Student: The target is a nucleotidyltransferase from Clostridium chromiireducens: MMDKRLSEKLNDFGKALLRLSEAIDESKDNSKSSTLKDGVIQRFEFCYEMCSKLIKYYLENEGIQEAKSPKSTFREGFKIGIIEDGEAWIDMLNDRNLTS

The starting nanobody, numbered sequentially along its chain, is: QVQLQESGGGLVQPGGSLRLSCAASGTPLSPLLDGWYRQAPGKERELVASIFLLDGTIYAESVEGRFTISRDNVKNTLYLQMNSLKPEDTAMYYCRDIMRGSWGQGTQVTVSS

Backbone model:
């Protein structure tokens, strides 16, 4: 069951993911550009925040209070089956911490 | 490293249907973002359909309502159901694990009257 607001948020997230993938491709093609690398980092952070908010919105609509950290939000989403690979998301969080 | 193998392409008449498959091996497909691209002769490669979190999907405007992307996690396979095919859909079709950047070898779809 997916309401119109959840569907709109999901669509926006998908678009952000696609833009992130394009930035990654561009950065690989111009590997010396610090400006392109900064763009990848900014889009990654935006995607990460959107995903966390999306999962939080979904859990609250199901009556589940999320934990207060992004890691526990992703783990809770994995436990109830709305994401299939919580470890991939946790790995992205660890990579972000290493990047900053 | 994910290895991707497309199948299901072929020659079909306008209005017909095909189902493309993309079998992944080595590692499972990433659930974050996978998709199908196509490249017609003399044209740039374009994204046709993508699938991401919560089975959310995005389609190119030219195929919306006619194509359906789906995923079978047990078989580790990405699908593209193509209905109401038009000559303009003639292209080499590639599956991609988009977040990892991995490409398949492609499968040819030819729609001709």
């Amino acid at each position: 069951m997916m309401d119109k607001r959840l569907s709109e948020k999901l669509n926006d997230f998908g678009k952000a993911l696609l833009r992130l993938s394009e930035a990654i491709d561009e950065s690989k093609d111009n590997s010396k550009s610090s400006t392109l690398k900064d763009g990848v980092i900014q889009r990654f952070e935006f995607c990460y925040e959107m995903c966390s908010k999306l999962i939080k919105y979904y859990l609250e609509n199901e009556g589940i209070q999320e934990a207060k950290s992004p890691k526990s939000t992703f783990r809770e989403g994995f436990k109830i089956g709305i994401i299939e690979d919580g470890e991939a998301w946790i790995d992205m969080l660890n990579d972000r911490n290493l990047t900053s | 490293q994910v290895q991707l193998q497309e199948s299901g392409g072929g020659l079909v008449q306008p209005g017909g249907s095909l189902r493309l498959s993309c079998a992944a091996s080595g590692t499972p497909l990433s659930p974050l973002l996978d998709g199908w691209y196509r490249q017609a002769p003399g044209k740039e490669r374009e994204l046709v359909a993508s699938i991401f979190l919560l089975d959310g999907t995005i389609y190119a405007e030219s195929v919306e309502g006619r194509f359906t992307i789906s995923r079978d996690n047990v078989k580790n396979t990405l699908y593209l159901q193509m209905n109401s095919l038009k000559p303009e859909d003639t292209a080499m079709y590639y599956c991609r694990d988009i977040m990892r950047g991995s490409w398949g070898q492609g499968t040819q779809v030819t729609v001709s009257s």

Tutor: All the structures and effects here come from a prediction model, so real binding may differ.

Student: The first mutation is L54->D in the binder's CDR2, where leucine rests against the target's L10 and I82. Would this mutant be predicted to bind less well than the starting design?

Tutor: Yes, far less well, and the model cannot place it with confidence. Aspartate probably pays heavily for bringing a charge between two greasy side chains. The starting design remains the incumbent.

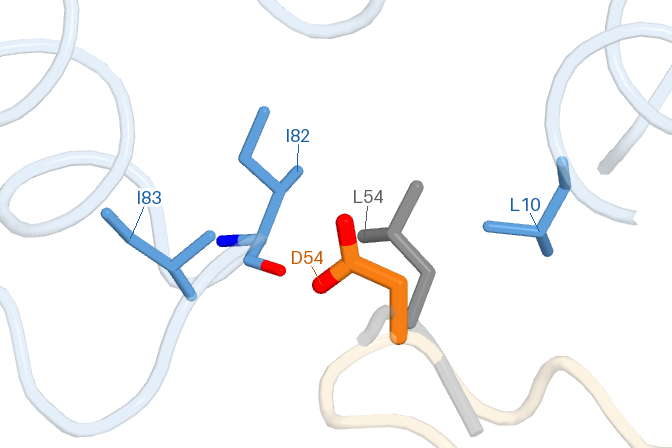
L54->D overlaid on the earlier pose near target L10, I82 and I83, with the old side chain gray, the new one orange and target residues blue. Throughout, dashed lines are the polar contacts of just the one model drawn; the description keeps to bonds found in a majority of the models.

Student: R96 in CDR3 forms a salt bridge with the target's D25. How does predicted binding shift, if at all, with R96->N?

Tutor: It shifts sharply downward, leaving no reliable pose. Asparagine is shorter and neutral, so losing the charge pair is the likely cause. R96 stays.

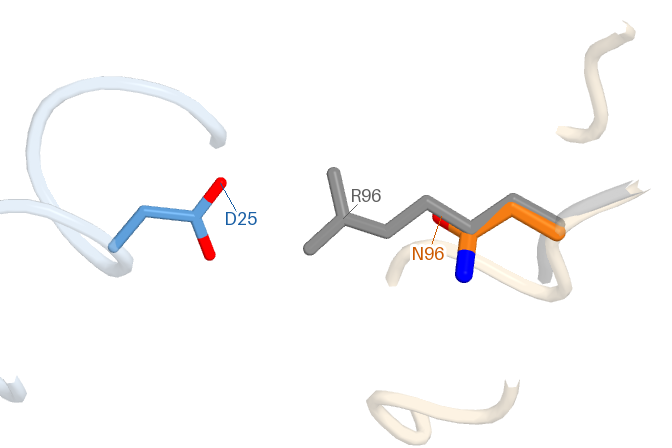
R96->N overlaid on the earlier pose near target D25.

Student: In CDR2, F52 touches target L10, G14 and L17, while I58 touches target G14, K15 and L18. Do F52->T and I58->K together improve or spoil modelled binding?

Tutor: They spoil it badly, and the binder's placement becomes uncertain. Threonine offers much less nonpolar surface, and lysine could repel the target's K15, but the pair cannot tell us which matters more. Neither is kept.

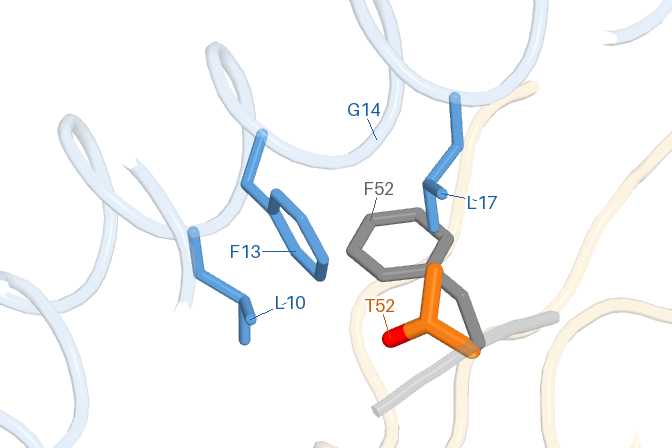
F52->T overlaid on the earlier pose near target L10, F13, G14 and L17.

Student: S50 in CDR2 only grazes the target's L18. Would S50->L be expected to bind less well than the incumbent?

Tutor: Yes, by a wide margin, with no trustworthy pose. So light a contact explains little. Perhaps leucine crowds the interface or the binder's own neighboring side chains. Serine stays.

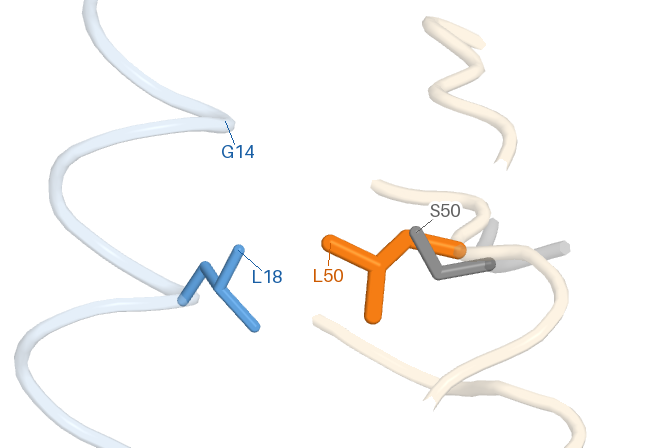
S50->L near target G14 and L18.

Student: How does predicted binding shift with I58->S alone, at the position that meets target G14, K15 and L18?

Tutor: It falls steeply, and no dependable pose emerges. Glycine leaves an exposed patch on the target's helix, which isoleucine can probably cover far better than a small polar residue. I58 is retained.

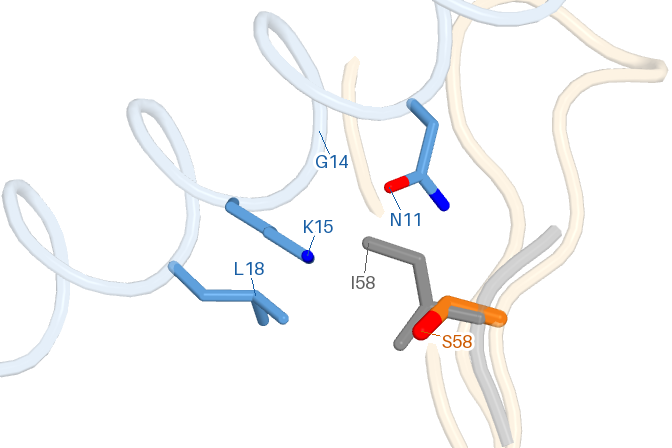
I58->S overlaid on the earlier pose near target N11, G14, K15 and L18.

Student: Back at binder L54, against target L10 and I82, does L54->G improve or spoil computed binding?

Tutor: It spoils it, though less severely than aspartate, and the pose is again uncertain. That suggests losing the leucine is costly in itself, with a charge adding a further penalty. The incumbent stands.

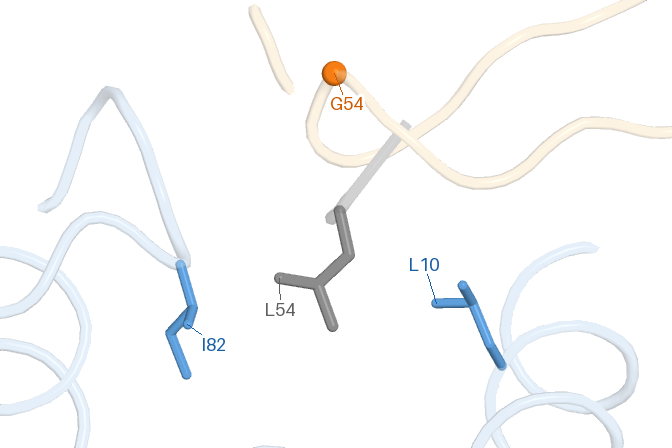
L54->G overlaid on the earlier pose near target L10 and I82.

Student: L33 in CDR1 lies against the target's L17 and L18. Would L33->M be predicted to bind less well?

Tutor: No, it would bind better, and it becomes the incumbent. Methionine keeps both contacts and reaches target G14, while the binder's M99 gains target L17 and S21. A flexible, unbranched chain may settle more closely along this helix while remaining nonpolar.

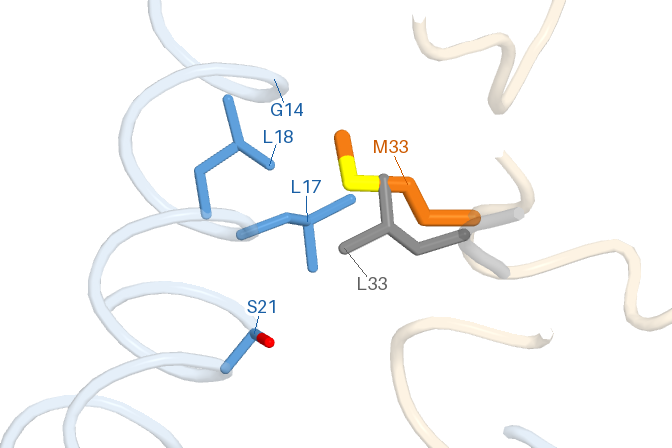
L33->M near target G14, L17, L18 and S21.

Student: Next door, binder L32 touches target W89 and M92. How does modelled binding shift with L32->Y?

Tutor: It hardly shifts. Tyrosine keeps M92 and exchanges W89 for A88, while binder M99 loses target S21. This looks like an even trade, so the incumbent keeps L32.

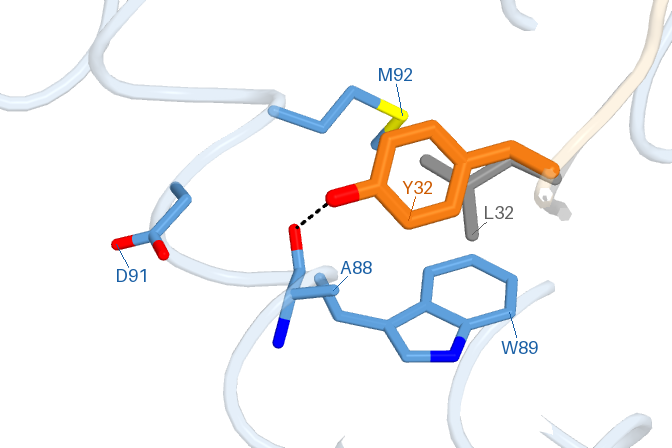
L32->Y near target A88, W89, D91 and M92.

Student: Now L32->R, at that same spot by target W89 and M92, comes with G56->Y in CDR2, where glycine has no steady contact. Does the pair improve or spoil predicted binding?

Tutor: It improves it, and both mutations carry forward. R32 meets target D85 instead. Y56 spreads over target M2, S7, L10 and N11 and hydrogen-bonds to N11. Meanwhile binder L54 loses target L10, I58 loses target K15, and N73 loses a hydrogen bond to target E84. The ring's new coverage may outweigh those losses, but the credit cannot be divided between the mutations.

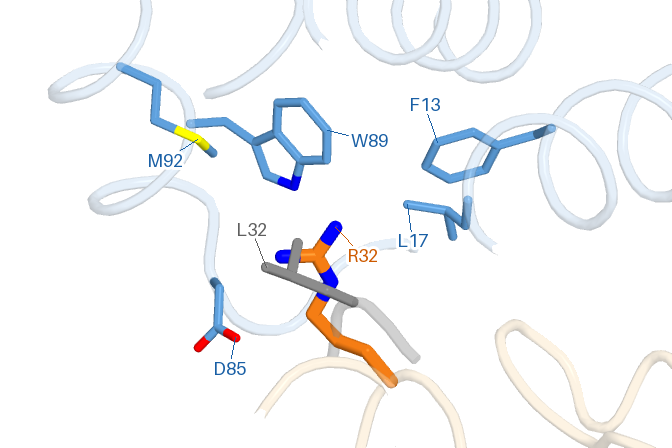
L32->R near target F13, L17, D85, W89 and M92.

Student: Binder F52 now touches target L10, F13, G14 and L17, and G101 in CDR3 has no lasting contact. Would F52->L with G101->R be expected to bind less well?

Tutor: No, it would bind better, giving a new incumbent with a shifted pose. L52 meets target G14 and L18. R101 reaches target I24 and K28, despite sharing K28's positive charge. Binder P31 gains target G81, I82 and I83, while M33 loses target G14 and L18, and Y56 loses target S7. The new seating may be the benefit, and neither mutation can claim it alone.

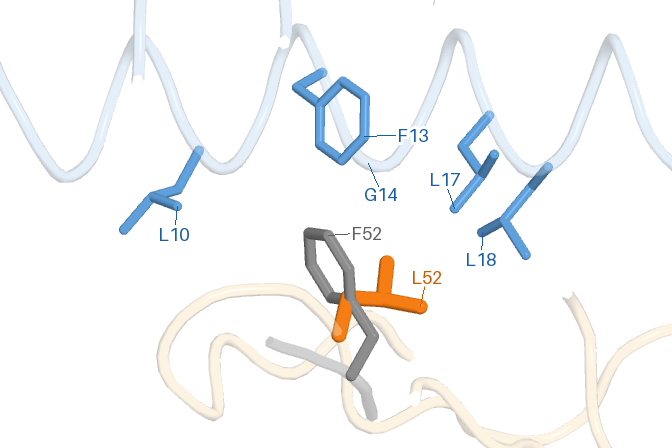
F52->L near target L10, F13, G14, L17 and L18.

Student: Binder L54 now nestles among target L6, L10, Y58 and I82. How does predicted binding shift with L54->I?

Tutor: It drops a long way. The pose moves, putting isoleucine against target M2, S7, L10 and N11. Binder P31 loses target G81, I82 and I83, although M33 regains target G14 and L18, and L52 picks up target K15. Isoleucine branches closer to the backbone, so this site seems to need leucine's shape as well as its greasiness. Leucine stays.

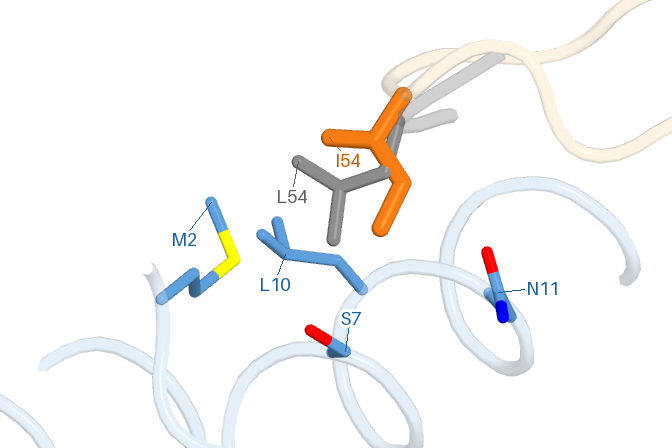
L54->I near target M2, S7, L10 and N11, with the old binder overlaid on the new pose.

Student: Binder Y56 lies on target L10 and N11, with a hydrogen bond to N11. Does Y56->S improve or spoil modelled binding?

Tutor: It spoils it greatly, and the model finds no convincing placement. Serine has a hydroxyl, but presumably lacks the reach and surface to stand in for tyrosine, which is kept.

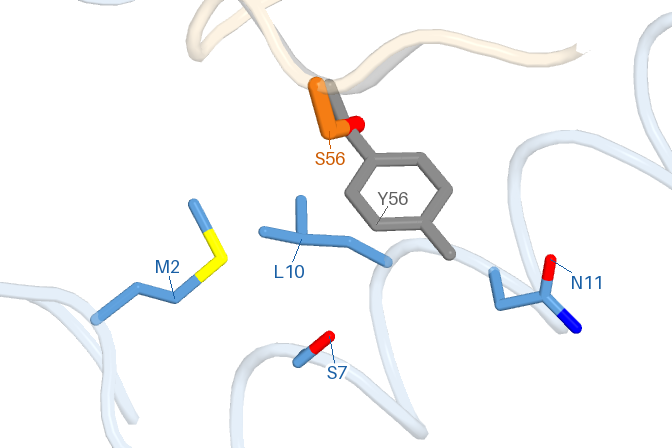
Y56->S overlaid on the earlier pose near target M2, S7, L10 and N11.

Student: Would Y56->V, at that same contact with target L10 and N11, be predicted to bind less well than the incumbent?

Tutor: Yes, much less well, again without a reliable pose. Valine is nonpolar, but probably too short, and its side chain cannot hydrogen-bond. The incumbent holds.

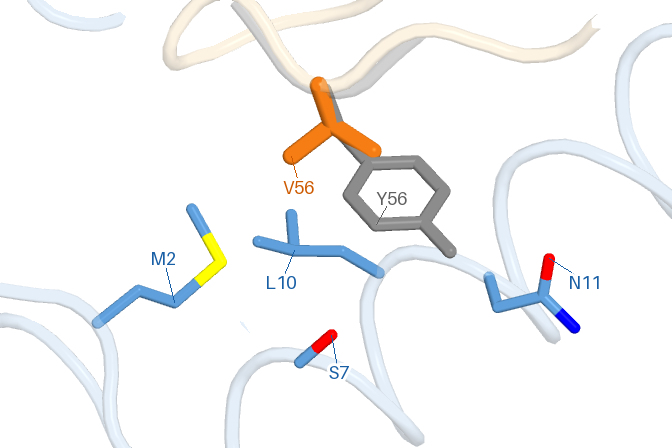
Y56->V overlaid on the earlier pose near target M2, S7, L10 and N11.

Student: And how does computed binding shift with Y56->I over those two target residues?

Tutor: It shifts far downward, with the pose unresolved. Neither a small hydroxyl-bearing residue nor a branched hydrocarbon replaces Y56, so it stays. Its broad ring, perhaps helped by the hydroxyl, seems to matter.

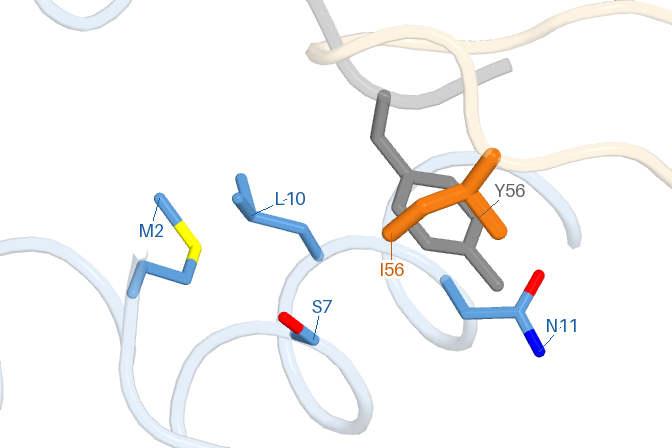
Y56->I near target M2, S7, L10 and N11.

Student: In the incumbent, binder R32 touches target E84. Does R32->Y improve or spoil predicted binding?

Tutor: It improves it, and this mutant takes over. Y32 sits among target F13, C51, I83, E84, A88 and W89, hydrogen-bonding to E84 and W89. Binder M33 recovers target G14 and L18, and L54 gains target M2, while P31 loses target G81 and I82, and L52 loses target G14. Tyrosine suits a largely nonpolar pocket with polar partners nearby. It only matched leucine earlier, when it lay elsewhere, so the intervening mutations may have brought this pocket within reach.

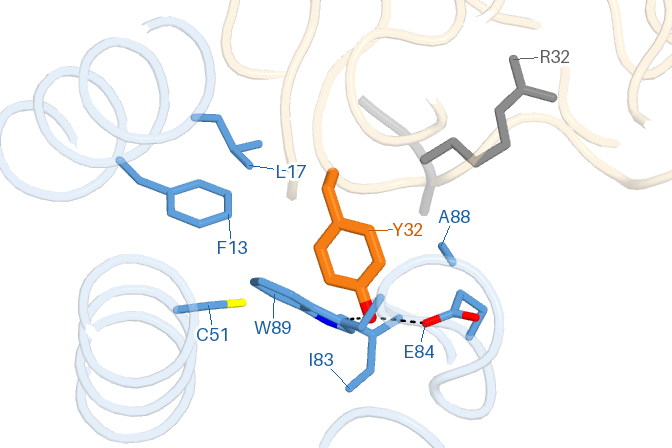
R32->Y near target F13, L17, C51, I83, E84, A88 and W89, with the old binder overlaid on the new pose.

Student: Binder M33 covers target G14, L17 and L18. Would M33->E be expected to bind less well?

Tutor: Yes, far less well, and no credible pose remains. Glutamate is similar in length, but would probably bury a charge on a patch with nothing to balance it. Methionine stays.

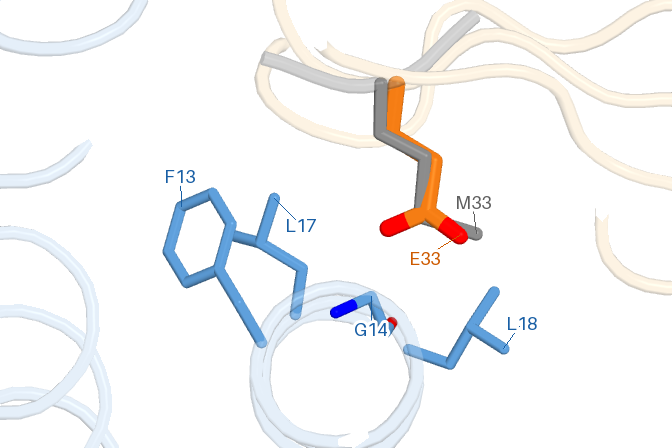
M33->E near target F13, G14, L17 and L18.

Student: Binder R101 now touches target S21 and I24, forms a salt bridge with D25, hydrogen-bonds to the backbone of M92 and remains near K28. How does predicted binding shift with R101->N?

Tutor: It shifts strongly downward, and the placement is uncertain. Asparagine would ease any repulsion from target K28, but arginine's reach and charge pairing are apparently worth much more. R101 is kept.

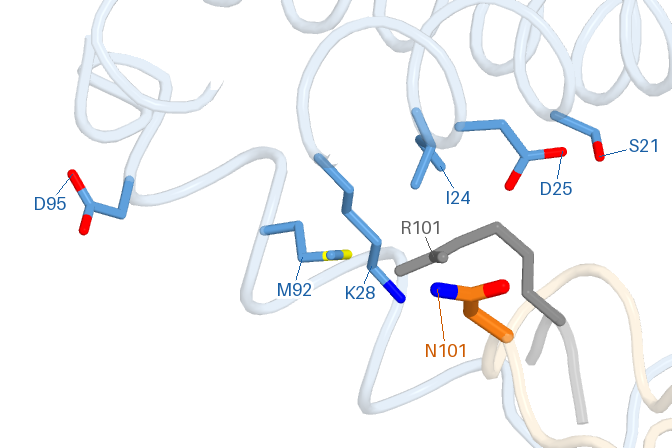
R101->N near target S21, I24, D25, K28, M92 and D95.

Student: Which design comes out best overall?

Tutor: The one carrying L32->Y, L33->M, F52->L, G56->Y and G101->R. It is predicted to bind far better than the start, with a confidently modelled interface. Its sequence is: QVQLQESGGGLVQPGGSLRLSCAASGTPLSPYMDGWYRQAPGKERELVASILLLDYTIYAESVEGRFTISRDNVKNTLYLQMNSLKPEDTAMYYCRDIMRRSWGQGTQVTVSS

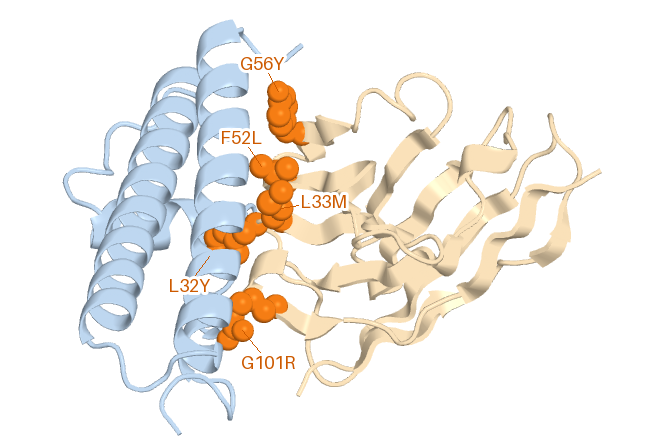
The final complex, with the target pale blue, the binder pale orange and side chains that differ from the start shown as orange spheres.

Student: What does this target want from a binder?

Tutor: The predictions favor nonpolar coverage of its helices, supported by well-placed polar contacts. They favor tyrosine at binder 32, in the pocket by target F13 and W89, and methionine at 33, across target G14, L17 and L18. In CDR2, they favor leucine at 54, against target L6, Y58 and I82, and tyrosine at 56, over target M2, S7, L10 and N11.

In CDR3, they favor arginine at 101, paired with target D25, and at 96, which ends up hydrogen-bonded to target S21. Binder M99 against target L17, W89 and M92, and R100 paired with target D91, also feature in the modelled interface, though neither is varied.

The predictions argue against acidic residues at binder 33 or 54, glycine or isoleucine at 54, smaller side chains at 56, serine at 58, leucine at 50, and asparagine in place of R96 or R101.